Biochemist: What surface does this antibody Fv cover on its target, the phage tail assembly protein from Serratia?

Structural biologist: A mostly helical face, mixing acidic and hydrophobic side chains, and the loop near the end of the sequence. All the structures and binding outcomes here are computed predictions, and none has been measured.

Biochemist: Here is the target: MSYPANTKEIKFYSPLTLENGSQLTSVLMREPLVRDRIEFSRMKGNDLENEVAMIANLCNMNVADVERLTSADFSQLEDMFNDFLLPPDKREKSTSSEG

And the starting antibody: VH: QVQLQESGPGLVQPSQSLSITCTVSGFSLSIAIIHWVRQSPGKGLEWLGVIRRKGKANYNAAFISRLSISKDNSKSQVFFKMNSLQTNDTAIYFCVRPIGLFWTLAYWGQGTLVTVSA VL: DVLMTQTPLSLPVSLGDQASISCRSSQTLQKYFGITLLEWYLQKPGQSPKLLIYKVSKRFSGVPDRFSGSGSGTDFTLKISRVEAADLGVYYCFQVDLLESTFGGGTKLEIK

Numbering runs sequentially along each chain, not by an antibody scheme. Does heavy-chain A57T with light-chain V96G improve binding, or is it a liability?

Structural biologist: It improves predicted binding, so this variant becomes the reference, the best design so far, on which the next is built. Neither position touches the target steadily, before or after. Light-chain F33 gains a contact with target L85, but any effect of the replacements appears indirect.

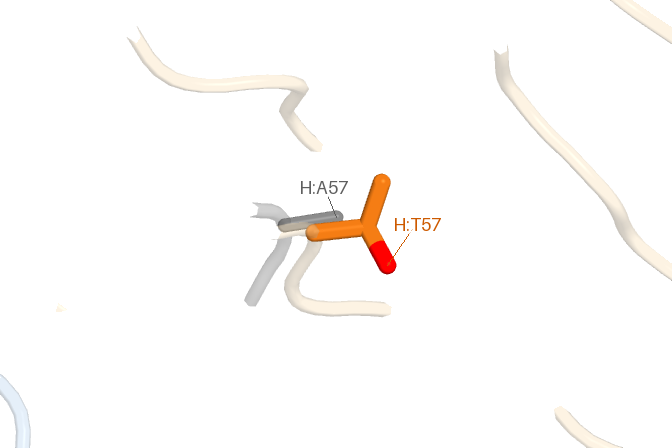
Heavy-chain A57T, with the old side chain gray and the new one orange; target residues, blue in close-ups, are too distant to appear. Throughout, dashed lines are the polar contacts of just the one model drawn; a bond that most other predictions lack is treated as absent in the text.

Biochemist: Weaker or stronger: the binder with heavy-chain K56Y and light-chain L98I?

Structural biologist: Neither, by prediction, so the reference stays. The tyrosine still lies against target E92 but loses the hydrogen bonds to target D89 and E92. The isoleucine touches target L86 just as leucine does, as one might expect of such similar hydrophobic side chains.

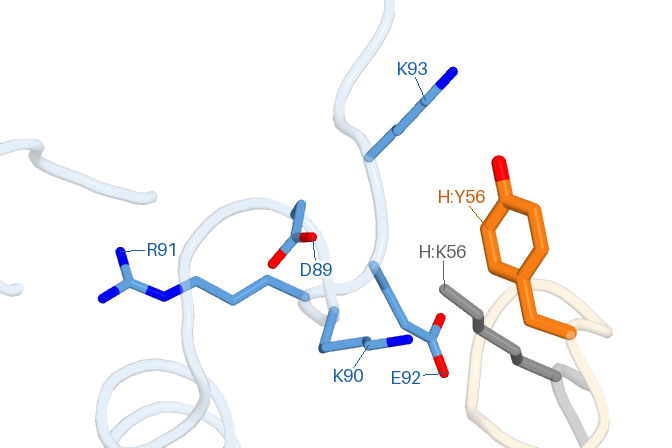
Heavy-chain K56Y beside target D89, K90 and E92.

Biochemist: Could heavy-chain L101V with light-chain Y32A boost affinity?

Structural biologist: No, predicted binding drops sharply. Valine keeps the leucine's neighbours, target E51, E78 and F81, while alanine only grazes target L85, where the tyrosine rests. Both side chains shrink, so they may fill the interface less well, though I can't apportion the loss.

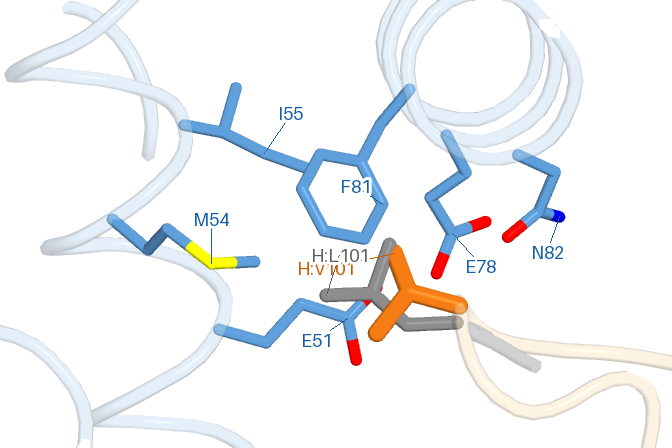
Heavy-chain L101V among target E51, E78 and F81.

Biochemist: How does heavy-chain I31E with light-chain L98F alter recognition of the target?

Structural biologist: Predicted recognition improves greatly, and both replacements enter the reference. The isoleucine lies against target Y13, A72 and Q76, whereas glutamate hydrogen-bonds to target S71 and the backbone of A72. The phenylalanine reaches target L85 as well as L86. Heavy-chain R53 also gains salt bridges to target E78 and D79. Better polar pairing and broader hydrophobic cover could both contribute.

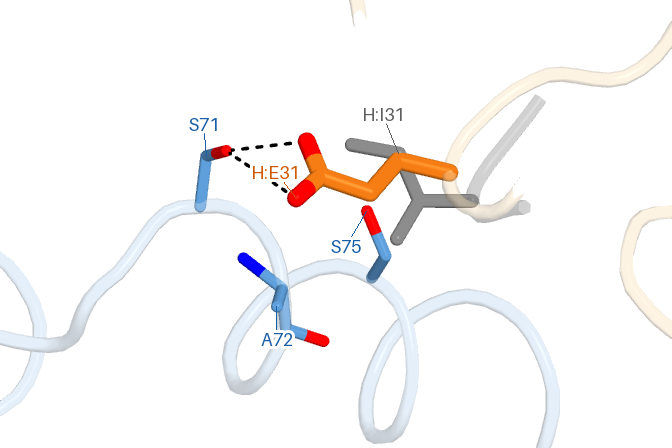
Heavy-chain I31E near target S71, A72 and S75, with the old binder laid onto the new pose.

Biochemist: In the model, does heavy-chain R53Y with light-chain F98L tighten or loosen the complex?

Structural biologist: It loosens the modelled complex. Tyrosine touches target D79, E92 and K93, but has no charge to replace the arginine's salt bridges with target E78 and D79. Heavy-chain E31 loses its hydrogen bonds to target S71 and A72. The leucine still reaches target L85 and L86, so I suspect the lost polar contacts, though the reversion may matter too.

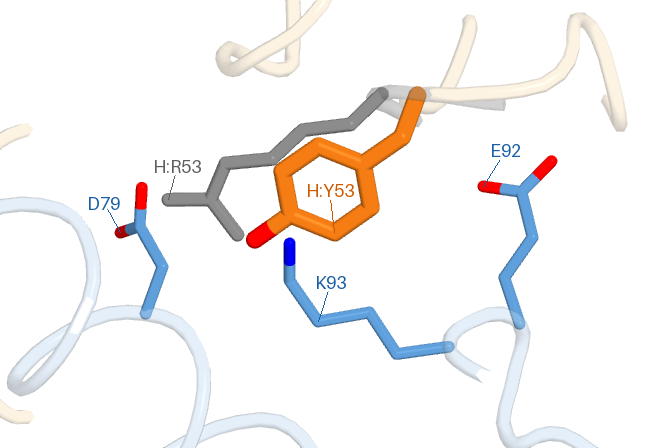
Heavy-chain R53Y near target D79, E92 and K93, with the old binder laid onto the new pose.

Biochemist: Is heavy-chain R52K with light-chain F98G an improvement or a liability?

Structural biologist: A large predicted liability. Lysine keeps the salt bridge to target D83 but not the one to E92, perhaps because its single amino group can't span what arginine's broad tip does. Glycine gives up the contacts with target L85 and L86, and heavy-chain E31 again leaves target S71.

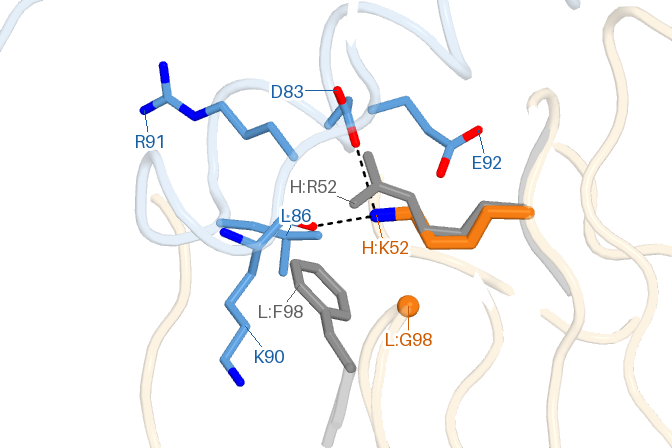
Heavy-chain R52K and light-chain F98G near target D83, L86 and E92, with the old binder laid onto the new pose.

Biochemist: Weaker or stronger with heavy-chain R52I/G55V?

Structural biologist: Weaker, the model says. Isoleucine sits against target D83 and L86, but the salt bridges to target D83 and E92 are gone. Valine preserves the glycine's backbone hydrogen bond to target E92, which makes the missing charge the likelier cause.

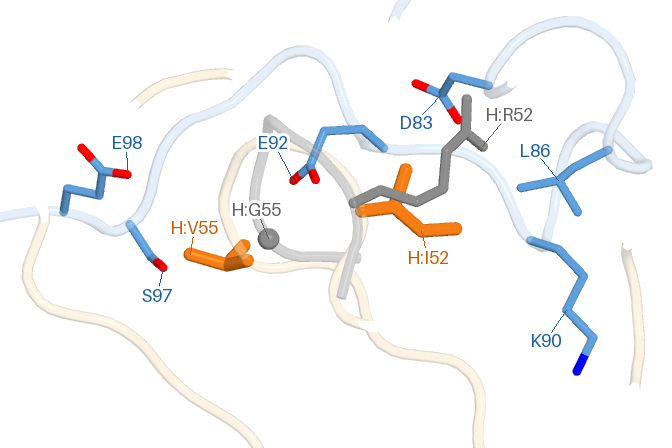
Heavy-chain R52I/G55V near target D83, L86 and E92, with the old binder laid onto the new pose.

Biochemist: Could light-chain F33W/G34A raise affinity?

Structural biologist: No, expected binding is much weaker. Tryptophan meets the same target residues as phenylalanine: P32, D36, R37, F40, M54, F81 and L85. Alanine, like glycine, only brushes target R37. These contacts don't explain the drop, although added bulk may fit poorly in such a surrounded site.

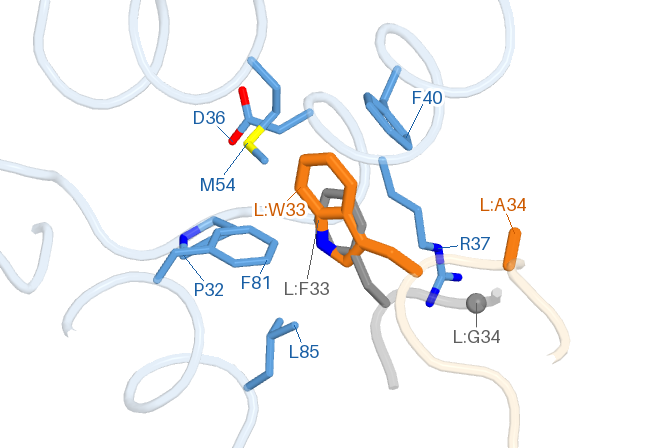
Light-chain F33W/G34A among target R37, F40, M54 and F81.

Biochemist: What do heavy-chain K56P and light-chain Y32N do to recognition?

Structural biologist: It worsens greatly in the prediction. Proline has no backbone amide hydrogen to donate, and the lysine's backbone hydrogen bond to target E92 disappears, along with its contact with target K90. Asparagine loses the tyrosine's hold on target L85. Either replacement could be responsible.

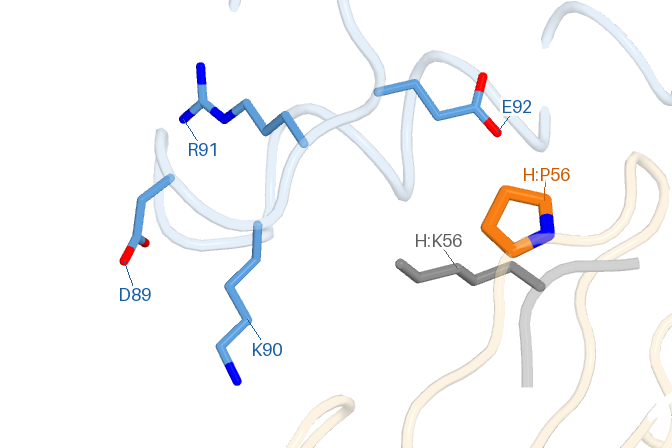
Heavy-chain K56P beside target D89, K90, R91 and E92.

Biochemist: Does heavy-chain K54R/P98A tighten or loosen the modelled complex?

Structural biologist: It tightens it in the model, and both replacements join the reference. Arginine makes the same contacts with target E92 as lysine, and heavy-chain position 98 has no steady partner either way. Nearby, heavy-chain R52 gains a hydrogen bond to target K90, and heavy-chain R53 to target S75 and E92. The loops may be settling differently.

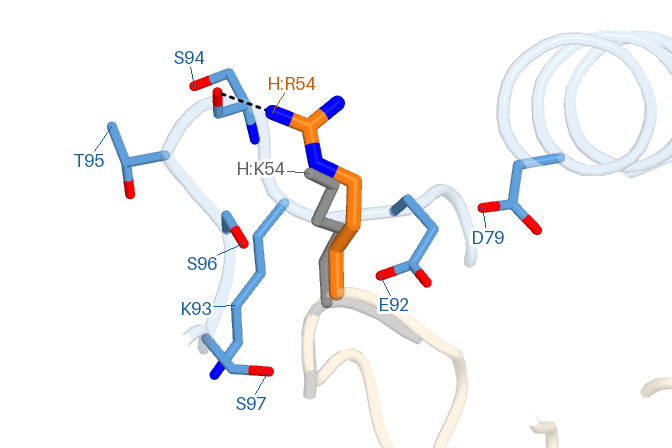
Heavy-chain K54R near target E92, K93 and S94.

Biochemist: Does heavy-chain A106G with light-chain K31E help binding or hurt it?

Structural biologist: Neither; it's predicted to be about neutral, and the reference stands. Neither position has a steady target contact before or after, which may be why even a charge reversal is tolerated.

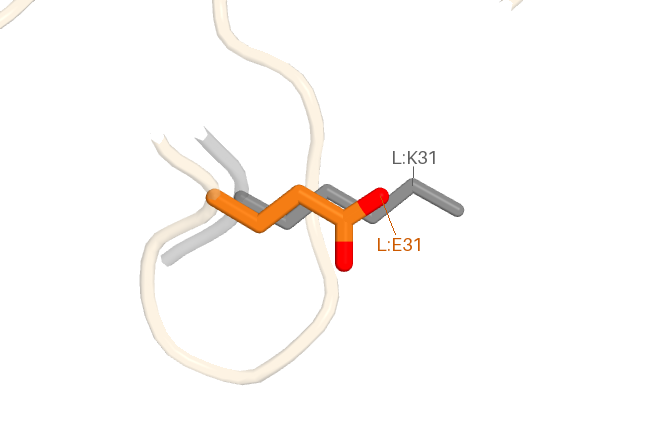
Light-chain K31E, with no target residue close enough to draw.

Biochemist: Weaker or stronger: heavy-chain R53T with light-chain F98T?

Structural biologist: Far weaker, by prediction. The heavy-chain threonine offers a hydrogen bond to target D79 in place of salt bridges to both E78 and D79. The light-chain threonine hardly reaches target L86. A short polar side chain seems a poor substitute for either a long cation or an aromatic ring, though their costs aren't separated.

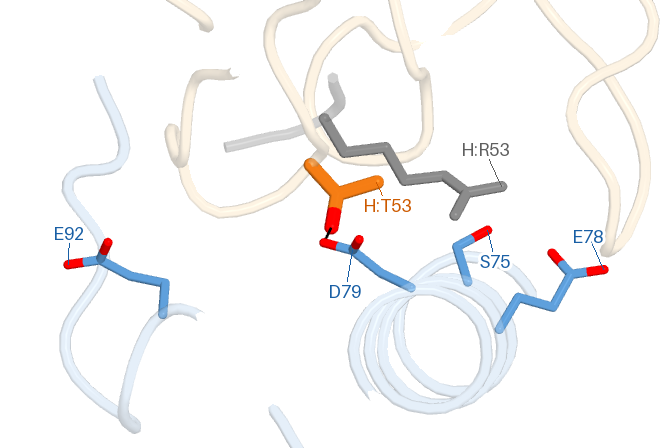
Heavy-chain R53T near target S75, E78, D79 and E92.

Biochemist: Could heavy-chain S28P/R54K boost affinity?

Structural biologist: No, predicted binding stays about level, so the reference is kept. Neither serine nor proline engages the target steadily, and lysine retains the arginine's contacts with target E92. That hints that heavy-chain P98A matters more than heavy-chain K54R in the earlier gain, without isolating it.

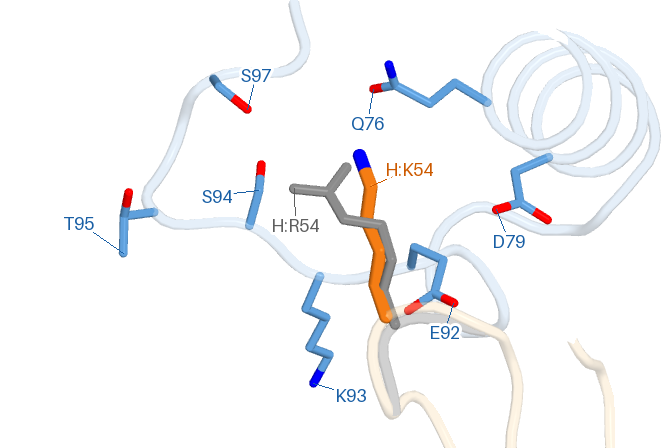
Heavy-chain R54K near target E92, K93 and S94.

Biochemist: How does recognition change with heavy-chain R52G and light-chain F33Y?

Structural biologist: Modelled recognition becomes far worse. Glycine loses everything the arginine provides: salt bridges to target D83 and E92, and hydrogen bonds to the target backbone at D79 and K90. Heavy-chain R53 and R54 also lose their backbone bonds to target E92. Tyrosine keeps the phenylalanine's neighbours, so the glycine is the clearer suspect, although burying a hydroxyl could cost something too.

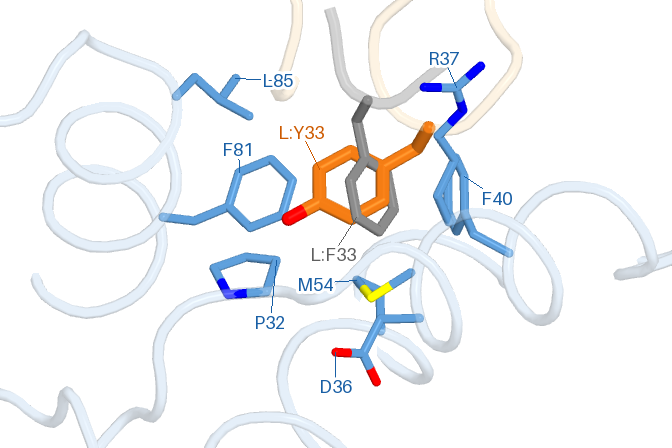
Light-chain F33Y among target R37, F40, M54 and F81.

Biochemist: Is the complex tighter or looser with heavy-chain R54H/F102M?

Structural biologist: Much looser in the model. Histidine still touches target E92 but loses the backbone hydrogen bond. The phenylalanine nestles against target F40 and F81, whereas methionine only skims target F81 and L85. A flexible side chain may be unable to match that ring-against-ring fit.

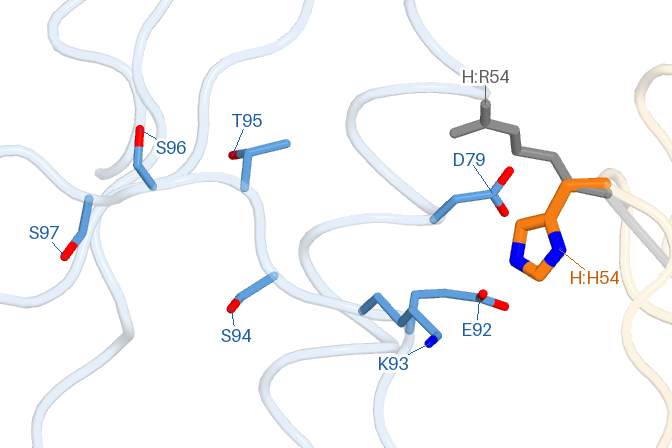
Heavy-chain R54H near target E92, K93 and S94.

Biochemist: Does heavy-chain L101K with light-chain K58Y improve binding, or is it a liability?

Structural biologist: It's a severe predicted liability. The new lysine forms a salt bridge to target E51 but loses the leucine's contact with target F81, and tyrosine forfeits the salt bridge to target D47. The whole binder shifts, and heavy-chain E31 leaves target S71 and A72. The new charge pair apparently can't compensate.

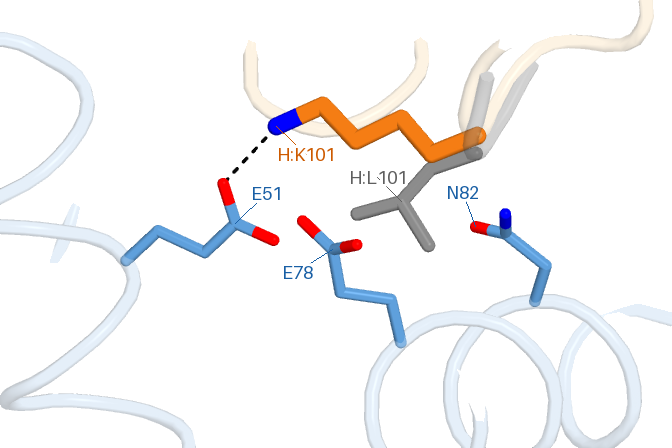
Heavy-chain L101K near target E51, E78 and N82, with the old binder laid onto the new pose.

Biochemist: Weaker or stronger with heavy-chain R52H/G55Y?

Structural biologist: Predicted binding is far weaker. Neither new residue holds a steady contact. The glycine only brushes the target anyway, but histidine, shorter than arginine and mostly uncharged, loses the salt bridges to target D83 and E92. Heavy-chain R53 and R54 again lose backbone bonds to target E92, suggesting that heavy-chain R52 helps position this loop.

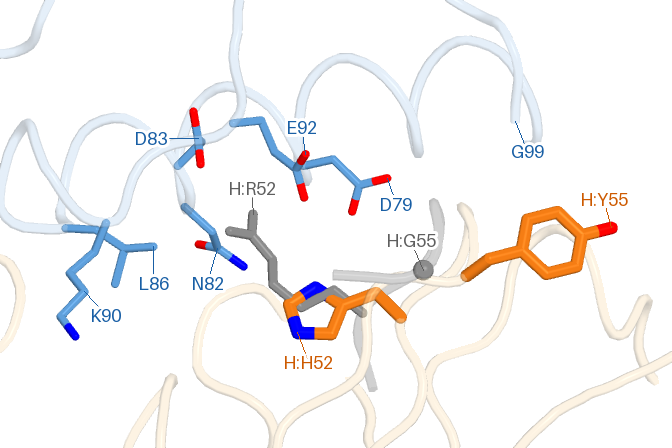
Heavy-chain R52H/G55Y near target D79, D83, K90 and E92.

Biochemist: Which design comes out best overall?

Structural biologist: The one carrying heavy-chain I31E/K54R/A57T/P98A and light-chain V96G/L98F. It is predicted to bind far better than the start, with a confidently modelled interface. Its sequence is: VH: QVQLQESGPGLVQPSQSLSITCTVSGFSLSEAIIHWVRQSPGKGLEWLGVIRRRGKTNYNAAFISRLSISKDNSKSQVFFKMNSLQTNDTAIYFCVRAIGLFWTLAYWGQGTLVTVSA VL: DVLMTQTPLSLPVSLGDQASISCRSSQTLQKYFGITLLEWYLQKPGQSPKLLIYKVSKRFSGVPDRFSGSGSGTDFTLKISRVEAADLGVYYCFQGDFLESTFGGGTKLEIK

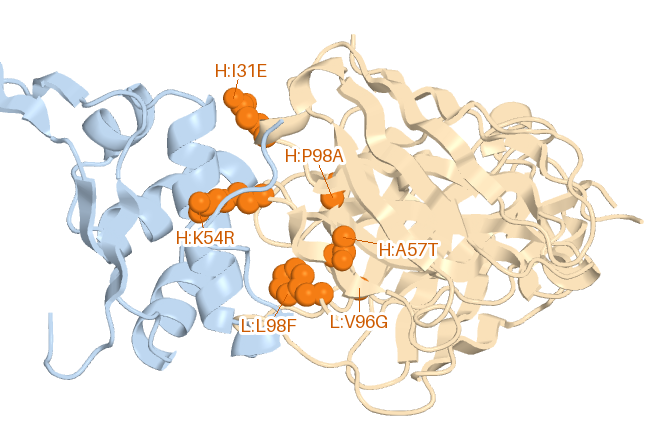
The whole final complex, with the target pale blue, the binder pale orange and side chains that differ from the start as orange spheres.

Biochemist: So what does this target want from a binder?

Structural biologist: The predictions favor positive charges facing its acids: heavy-chain R52 for target D83 and E92, heavy-chain R53 for target E78 and D79, and light-chain K55 and K58 for target D47. Heavy-chain position 54 takes arginine or lysine. Heavy-chain E31 and W103 supply hydrogen bonds to target S71 and N82, respectively.

On the hydrophobic patch, they favor light-chain F33 and heavy-chain F102 against target F40 and F81, heavy-chain L101 against target F81, light-chain Y32 near target L85, and a large hydrophobic residue at light-chain position 98 against target L86.

They disfavor replacing the arginines at heavy-chain 52 and 53, shrinking those hydrophobic side chains or making them polar, enlarging light-chain F33, and putting proline at heavy-chain 56. Since the replacements come in pairs, each preference for a single position remains an inference.